# An antibody Fv against a DUF1428 protein

Our target is a DUF1428 domain-containing protein from Bacillaceae.

Here is the target sequence: MYTTIYIYRVKRENVESFLDINEKASEIYLANGALEDNTYLADDISGDHGCSGLVDLIDIKDNEVVLFGQTVFRNKSHCEAVMKLVNDDEEINKLFNDMTEIIDLSKVVTASFIKAVN

Here is the starting Fv, its heavy (H:) and light (L:) chains each numbered sequentially: VH: QVQLQQSGPRLVRPSQTLSLTCAISGDSVSGSKVMWSWIRQSPSRGLEWLGRTVYFAFWINDYAVSVKSRITVNPDTSRNQFTLQLNSVTPEDTALYYCARVPGLNAKTHHVLDYWGQGTLVTVSS VL: QSALTQPASVSGSPGQSITISCTGTSSDVKNLKYVSWYQQHPDKAPKVLLYEVSKRPSGVSSRFSGSKSGNTASLTISGLQAEDQADYHCSSRGSDGNPVFGGGTKLTVL

A model of the two together, with the target as the first chain:
């Protein structure tokens, strides 16, 4: 399995709009073959059991809400194939432009992972 | 020190395809913090945004309504460049064409063009 | 016409201050909240002078300043010099999220 994760920092007044835009984008990813696309609100990111919290690693403003996104694919080749199809969707550009209105996409933290056992 | 170097033919015949290339140095075409645009300028229309490409998880392209049916913008990560293809040109496509960089993905900067190519005057004529 | 309205031309003498206006006149301008300005000399590419209404990039003279009031942004050039003779373009974010430009203003230094 191959997955891409996203950490978002969204101003409180924009969270509803963010979730609406992200839900519509999620439907496009899933329709084009992504295995999962999930978005989560932060619950406890302060750390526990001697571990660092996410608050220790990224700069989070008092007026920001943290969200976690994840899209799952069978492998990297599947991810690339899905992304080509998503790029052809007419609505994806509108959603991208709408998102730039409410957050700075250049400050989104992202990473990709391959399942360690195979 | 970002630099954009344009290349491509300066004369194109009506009904043919206009193709221009923008080679990037000092930055990456696939950088997720910037976007790459094509603009043209003519005496009758002034500055006119044509389209852009951006890499955010995947390649996302957007085009001006006036040319949407005829335009393609293609990134090339192996050569660190992006191209403009405009099909079925007419003399009204005669203009000075520029590539440019958009420095951010937010409301403050989404319309800003901070580095420009040198320009390519393309004449569409028989 | 253009969603951003600029005067076609302005003129001034060396040492004077001049102001170029840029007014949002249609629903195509999503919000005249953030404005950028470009200077273009003859036969040259445009160069960004201001962004976010009033911010100057490195290397741009403090003689160039910007402001906004309501739906009108202004570029002010103080201490006018001969090399300021150029075309000036304003730009903002259109209703579809992509850039729109004013019609441009030709500045003549007398």
């Amino acid at each position: 399995m191959y997955t891409t994760i996203y950490i978002y920092r969204v101003k409180r007044e924009n969270v509803e709009s963010f979730l609406d835009i992200n839900e519509k984008a999620s439907e496009i990813y899933l329709a084009n073959g992504a295995l999962e696309d999930n978005t989560y609100l932060a619950d406890d990111i302060s750390g526990d059991h001697g571990c660092s919290g996410l608050v220790d690693l990224i700069d989070i403003k008092d007026n920001e809400v943290v969200l976690f996104g994840q899209t799952v694919f069978r492998n990297k080749s599947h991810c690339e194939a899905v992304m080509k199809l998503v790029n052809d969707d007419e609505e994806i550009n509108k959603l991208f432009n709408d998102m730039t209105e409410i957050i700075d996409l250049s400050k989104v933290v992202t990473a990709s992972f391959i399942k360690a056992v195979n | 020190q970002v630099q954009l170097q344009q290349s491509g033919p300066r004369l194109v015949r009506p009904s043919q395809t206009l193709s221009l290339t923008c080679a990037i140095s000092g930055d990456s075409v696939s950088g997720s913090k910037v976007m790459w645009s094509w603009i043209r300028q003519s005496p009758s229309r002034g500055l006119e945004w044509l389209g852009r490409t951006v890499y955010f998880a995947f390649w996302i392209n957007d085009y001006a309504v006036s040319v949407k049916s005829r335009i393609t913008v293609n990134p090339d990560t192996s050569r660190n460049q992006f191209t403009l293809q405009l099909n079925s040109v007419t003399p009204e496509d005669t203009a000075l064409y520029y590539c440019a960089r958009v420095p951010g993905l937010n409301a403050k900067t989404h319309h800003v063009l901070d580095y420009w190519g040198q320009g390519t005057l393309v004449t569409v004529s028989s | 016409q253009s969603a951003l309205t600029q005067p076609a031309s302005v003129s001034g003498s060396p040492g004077q201050s001049i102001t170029i206006s840029c007014t949002g006149t249609s629903s195509d301008v999503k919000n005249l909240k953030y404005v950028s300005w470009y200077q273009q000399h003859p036969d040259k590419a445009p160069k960004v002078l201001l962004y976010e209404v009033s911010k100057r990039p490195s290397g741009v003279s403090s003689r160039f300043s910007g402001s906004k009031s309501g739906n009108t942004a202004s570029l002010t050039i103080s201490g006018l010099q001969a090399e300021d003779q150029a075309d000036y373009h304003c730009s903002s974010r259109g209703s579809d999220g992509n850039p729109v430009f004013g019609g441009g203003t030709k500045l003549t230094v007398l």

Every structure and every change in binding I describe is a computed prediction, with nothing measured at the bench.

## The heavy-chain loops around target F96 and L105

We begin with H:N106→D, in CDR-H3. Should this mutation be made, recognition of the target is predicted to stay about the same. The asparagine rests against target D104 and hydrogen-bonds to it. Aspartate still touches D104, but trades the bond for two neighbouring negative charges. Elsewhere, L:R93 settles against target E101 and H:F56 leaves target V108. The bond may simply matter little. The starting Fv remains our working design.

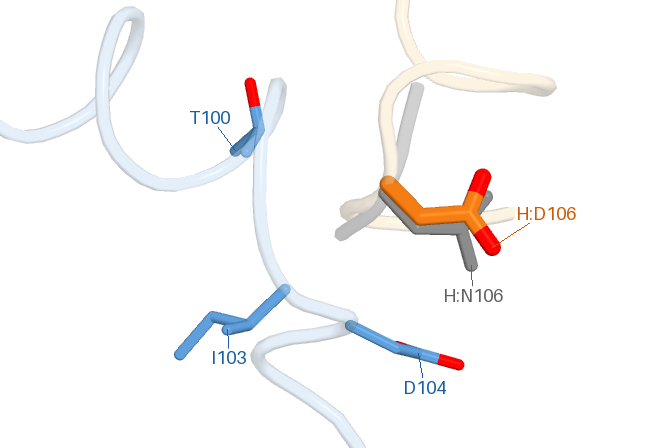
H:N106→D, with the old side chain gray, the new one orange, and target T100, I103 and D104 blue. Here and below, any dashes link polar atoms that lie close in one sampled model; the text follows the consensus of the predictions, so the two can differ.

Next, H:F56→V seems to diminish predicted affinity greatly. This CDR-H2 phenylalanine lies across a hydrophobic patch formed by target F96, L105 and V108. With valine, the complex cannot be modelled reliably. Valine is hydrophobic too, so I suspect it lacks the reach to cover that patch. We keep the ring.

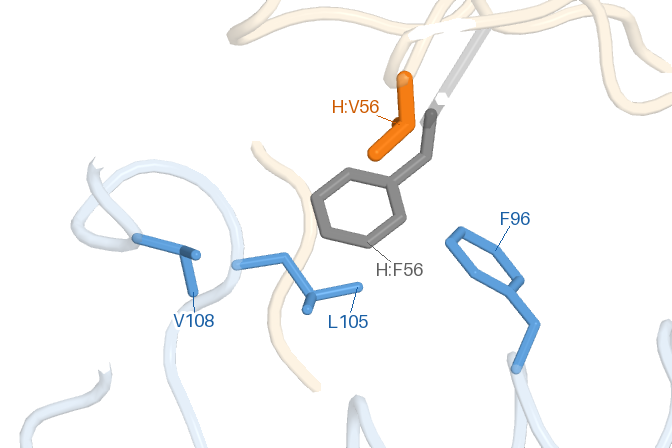
H:F56→V beside target F96, L105 and V108.

Applied to this binder, H:L105→D is predicted to be highly detrimental to binding. The CDR-H3 leucine meets target L105 through both packing and a hydrogen bond between backbones. The aspartate candidate has no dependable placement, but a charge against a leucine would plausibly give up water and get nothing back. Leucine stays.

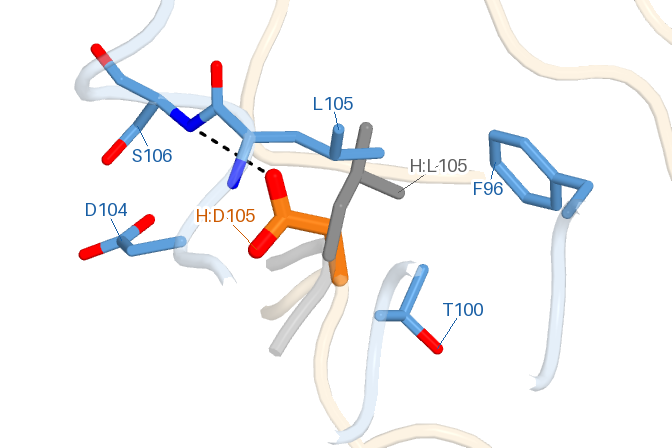
H:L105→D with target F96, T100, D104, L105 and S106.

Now we alter CDR-H1 with H:M35→F, and the modelled grip loosens sharply. Methionine leans on target F96. You might expect two rings to pair well, yet no trustworthy arrangement emerges. Perhaps the space suits a flexible chain and cannot take a rigid ring. We retain methionine.

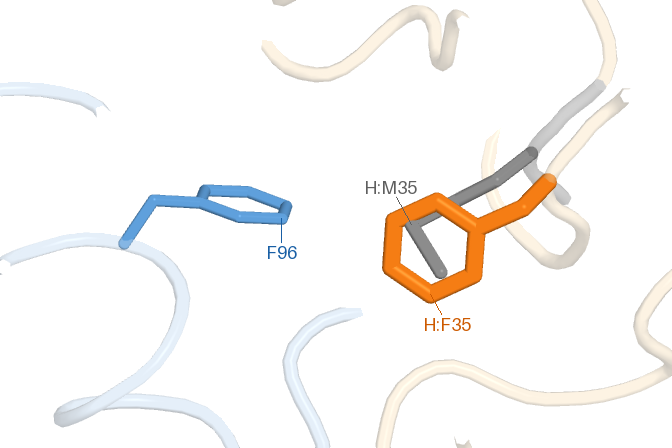
H:M35→F next to target F96.

Should we make H:I60→P, recognition is expected to deteriorate badly. Isoleucine, in CDR-H2, also touches target F96, and the proline candidate's position is uncertain. Proline restricts the backbone and removes its amide hydrogen, which could disturb the neighbours H:W59 and H:N61, whose backbones bond to target N87 and N93. We set it aside.

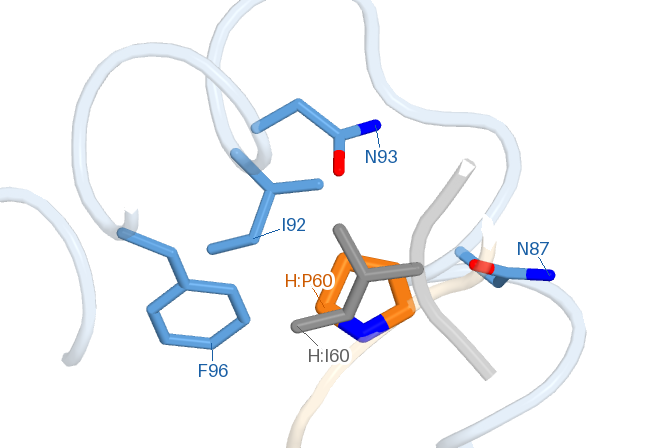
H:I60→P among target N87, I92, N93 and F96.

Back in CDR-H3, H:A107→R seems to lower computed affinity. Alanine sits against target E101 and shares a backbone hydrogen bond with target T100. Arginine might in principle pair with the glutamate, but we get no reliable structure to inspect. My reading is that backbones this close leave little room for bulk. Alanine remains.

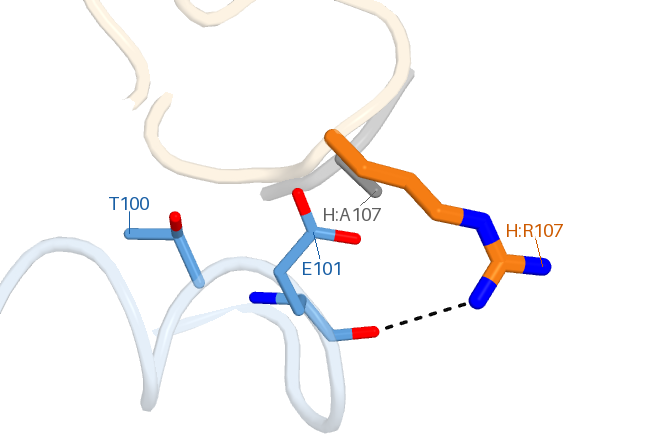
H:A107→R near target T100 and E101.

## CDR-H2 along the target's helices

H:N61→L is predicted to be detrimental to binding. Asparagine bonds to target N93 through its own backbone, and leucine does the same, so the contacts don't explain the loss. The working design is unchanged.

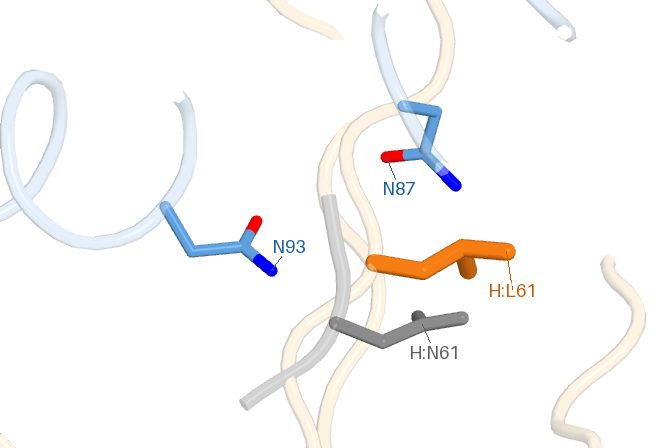
H:N61→L with target N87 and N93.

The next candidate carries H:R52→G, and its predicted hold is far looser. Arginine lies against target F96 and hydrogen-bonds to target N97. Glycine has no side chain for either job and may also make the loop floppier, though the complex is too uncertain to tell. We keep arginine.

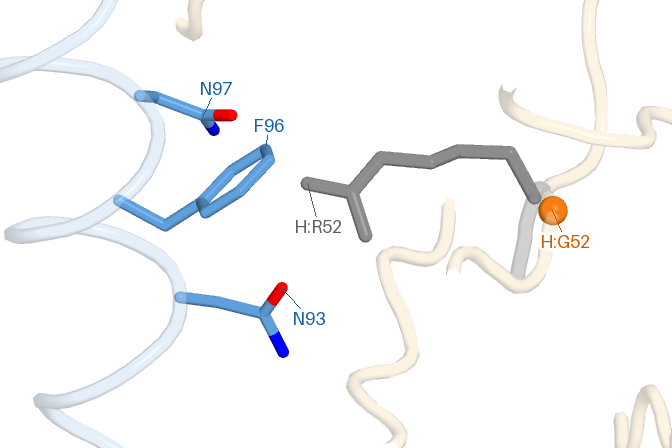
H:R52→G, laid onto the earlier design's pose, with target N93, F96 and N97.

Should we make H:I60→L, recognition is predicted to improve. Isoleucine touches target F96, while leucine touches both F96 and I92. These side chains have the same atoms, but leucine branches one carbon farther out, which apparently lets it span the two hydrophobic residues. This candidate becomes the working design.

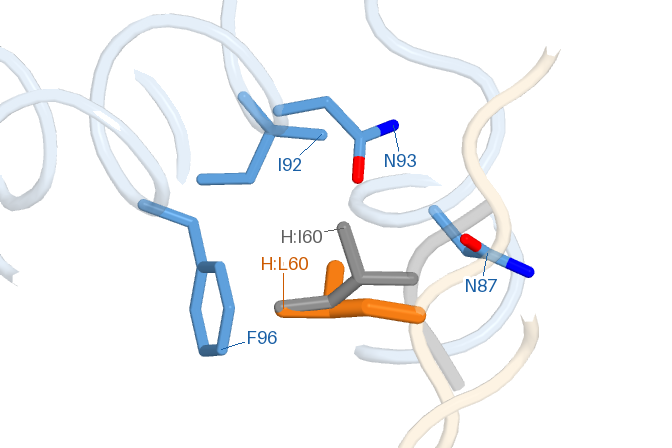
H:I60→L beside target N87, I92, N93 and F96.

Together, H:L60→N and H:N61→L seem to diminish predicted affinity severely. At H:60, asparagine still meets target F96 and makes hydrogen bonds to target N93 and, through its backbone, N87, but it gives up target I92. At H:61, the backbone now starts out bonded to both N87 and N93, and with leucine keeps only N93. H:R52 also loses a bond to N93.

The new polar contacts apparently fail to cover the losses. Since H:N61→L was unfavorable alone, we cannot pin everything on H:60. Neither mutation goes forward.

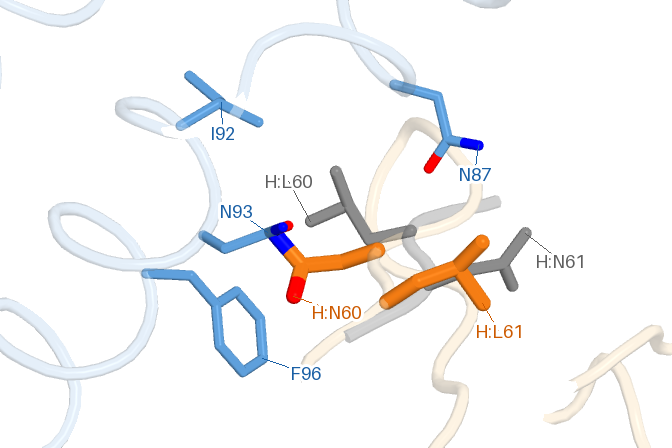
H:L60→N and H:N61→L with target N87, I92, N93 and F96.

## CDR-H3, CDR-H1 and the light chain

Applied to the working design, H:H110→N is predicted to benefit binding. The CDR-H3 histidine rests on target N97 and hydrogen-bonds to it. Asparagine bonds to target T100 instead, about a helical turn along. A compact, neutral amide can donate to or accept from a threonine hydroxyl, and may fit more comfortably than the ring. We carry it forward.

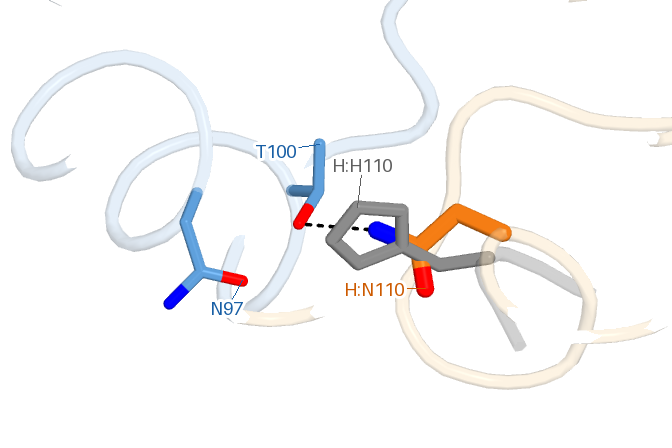
H:H110→N near target N97 and T100.

We then alter both chains, with H:A107→V and L:G97→E, and the expected grip slackens greatly. Alanine has its close fit at target T100 and E101, while the CDR-L3 glycine just grazes target N97. The candidate cannot be placed with confidence. Valine may crowd the helix, or glutamate may bring unwelcome bulk and charge, and we cannot separate the two. Both are dropped.

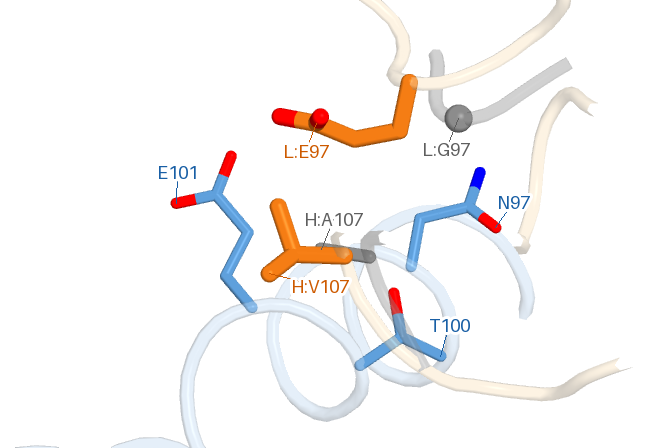
H:A107→V and L:G97→E with target N97, T100 and E101.

Should H:V34→A and L:K30→E be made together, recognition is expected to improve. These positions, in CDR-H1 and CDR-L1, make no lasting contact with the target before or after. Elsewhere, H:F58 picks up a contact with target V86. An indirect shift in the loops is possible, but the contacts offer little explanation, and neither mutation can take the credit alone. Both join the working design.

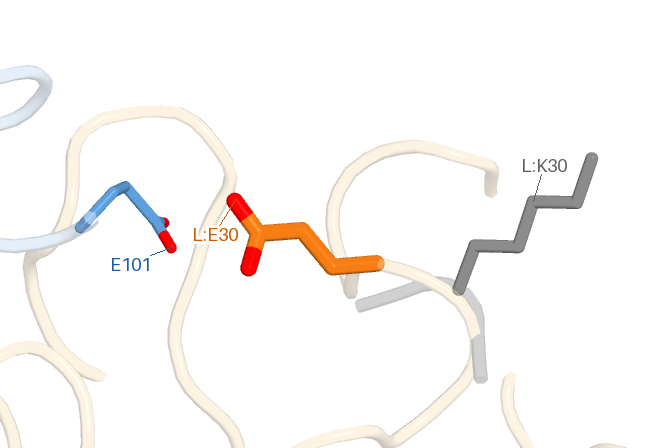
L:K30→E, shown with target E101.

## The contacts at target N93 and T100

H:R52→M seems to reduce modelled affinity steeply. In the working design, arginine hydrogen-bonds to target N93, whereas methionine finds no consistent partner. H:L60 also loses touch with target N87 and N93, although H:N61 gains a bond to N87. Taken with the glycine result, this suggests that the position needs arginine's polar tip as well as its length. Arginine stays.

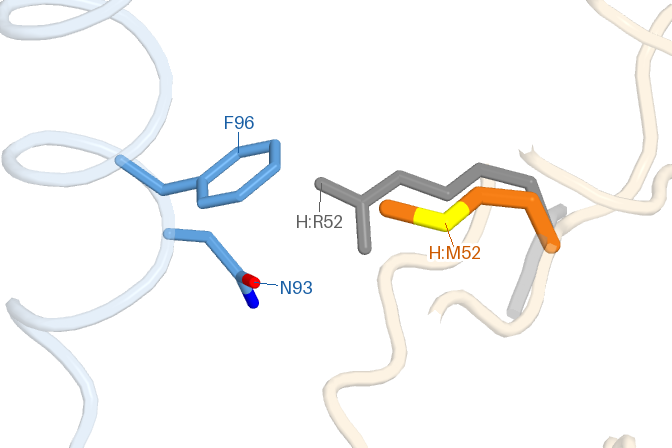
H:R52→M beside target N93 and F96.

H:N110→D is predicted to be detrimental to binding. Both side chains hydrogen-bond to target T100. Around them, L:R93 loses its bond to target N97, the backbone of L:D96 gains one, and H:R52 meets target F96. The shape barely changes, so I suspect the charge, since this stretch of the target already carries E101 and D104. We keep the amide.

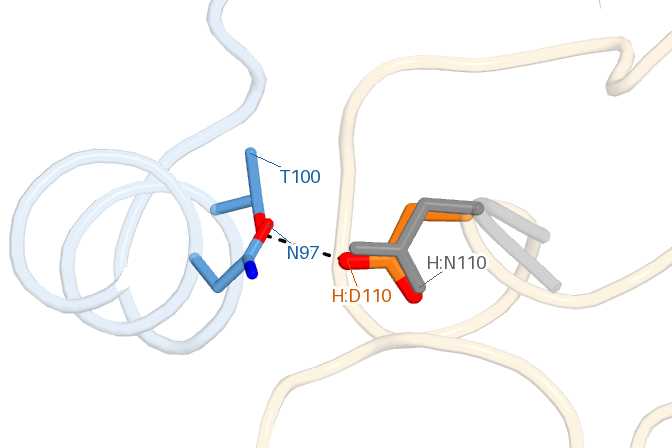
H:N110→D with target N97 and T100.

The binder is altered by H:L60→I, and its computed grip becomes much weaker. Leucine by now nestles among target N87, I92, N93 and F96, while isoleucine reaches only F96. H:F58 gains contact with target N87, but L:R93 loses its bond to target T100. This reversal supports the idea that the position of the branch matters, and leucine stays.

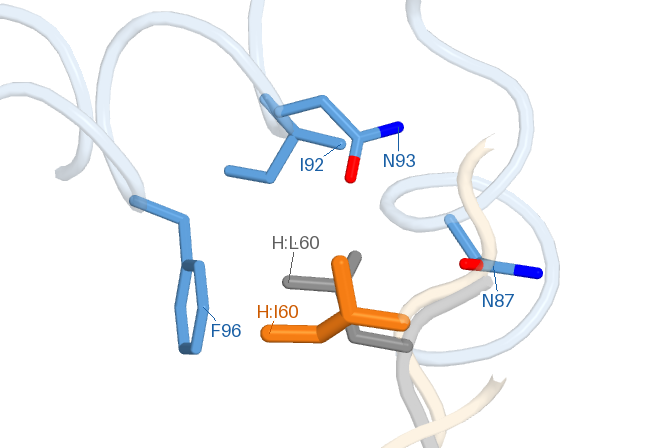
H:L60→I among target N87, I92, N93 and F96.

## The whole interface

The best design overall carries H:V34→A, H:I60→L, H:H110→N and L:K30→E. It is predicted to bind far better than the starting Fv, and its interface is modelled with confidence.

Here is its sequence: VH: QVQLQQSGPRLVRPSQTLSLTCAISGDSVSGSKAMWSWIRQSPSRGLEWLGRTVYFAFWLNDYAVSVKSRITVNPDTSRNQFTLQLNSVTPEDTALYYCARVPGLNAKTNHVLDYWGQGTLVTVSS VL: QSALTQPASVSGSPGQSITISCTGTSSDVENLKYVSWYQQHPDKAPKVLLYEVSKRPSGVSSRFSGSKSGNTASLTISGLQAEDQADYHCSSRGSDGNPVFGGGTKLTVL

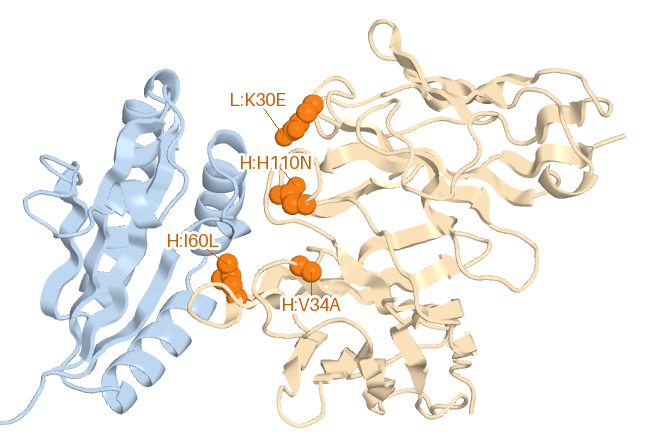
The final complex, with the target pale blue, the binder pale orange, and side chains that differ from the start as orange spheres.

So what does this target want? The predictions favor closely fitted hydrophobic side chains around target I92, F96, L105 and V108: leucine at H:60, flexible methionine at H:35, an aromatic ring at H:56 and leucine at H:105.

Beside them, they favor arginine at H:52 for target N93, a small neutral amide at H:110 for target T100, and alanine at H:107 where the backbones meet. H:F58 against target M83 and V86, and the salt bridge from L:R93 to target E101, also belong to the modelled interface, though neither position is varied. H:A34 and L:E30 are favored as a pair.

They argue against shrinking H:56, replacing the arginine at H:52, adding bulk at H:35 or H:107, and putting negative charge at H:105 or H:110. They also disfavor leucine at H:61, and proline or even isoleucine at H:60, where the shape of the side chain appears to count alongside its hydrophobicity.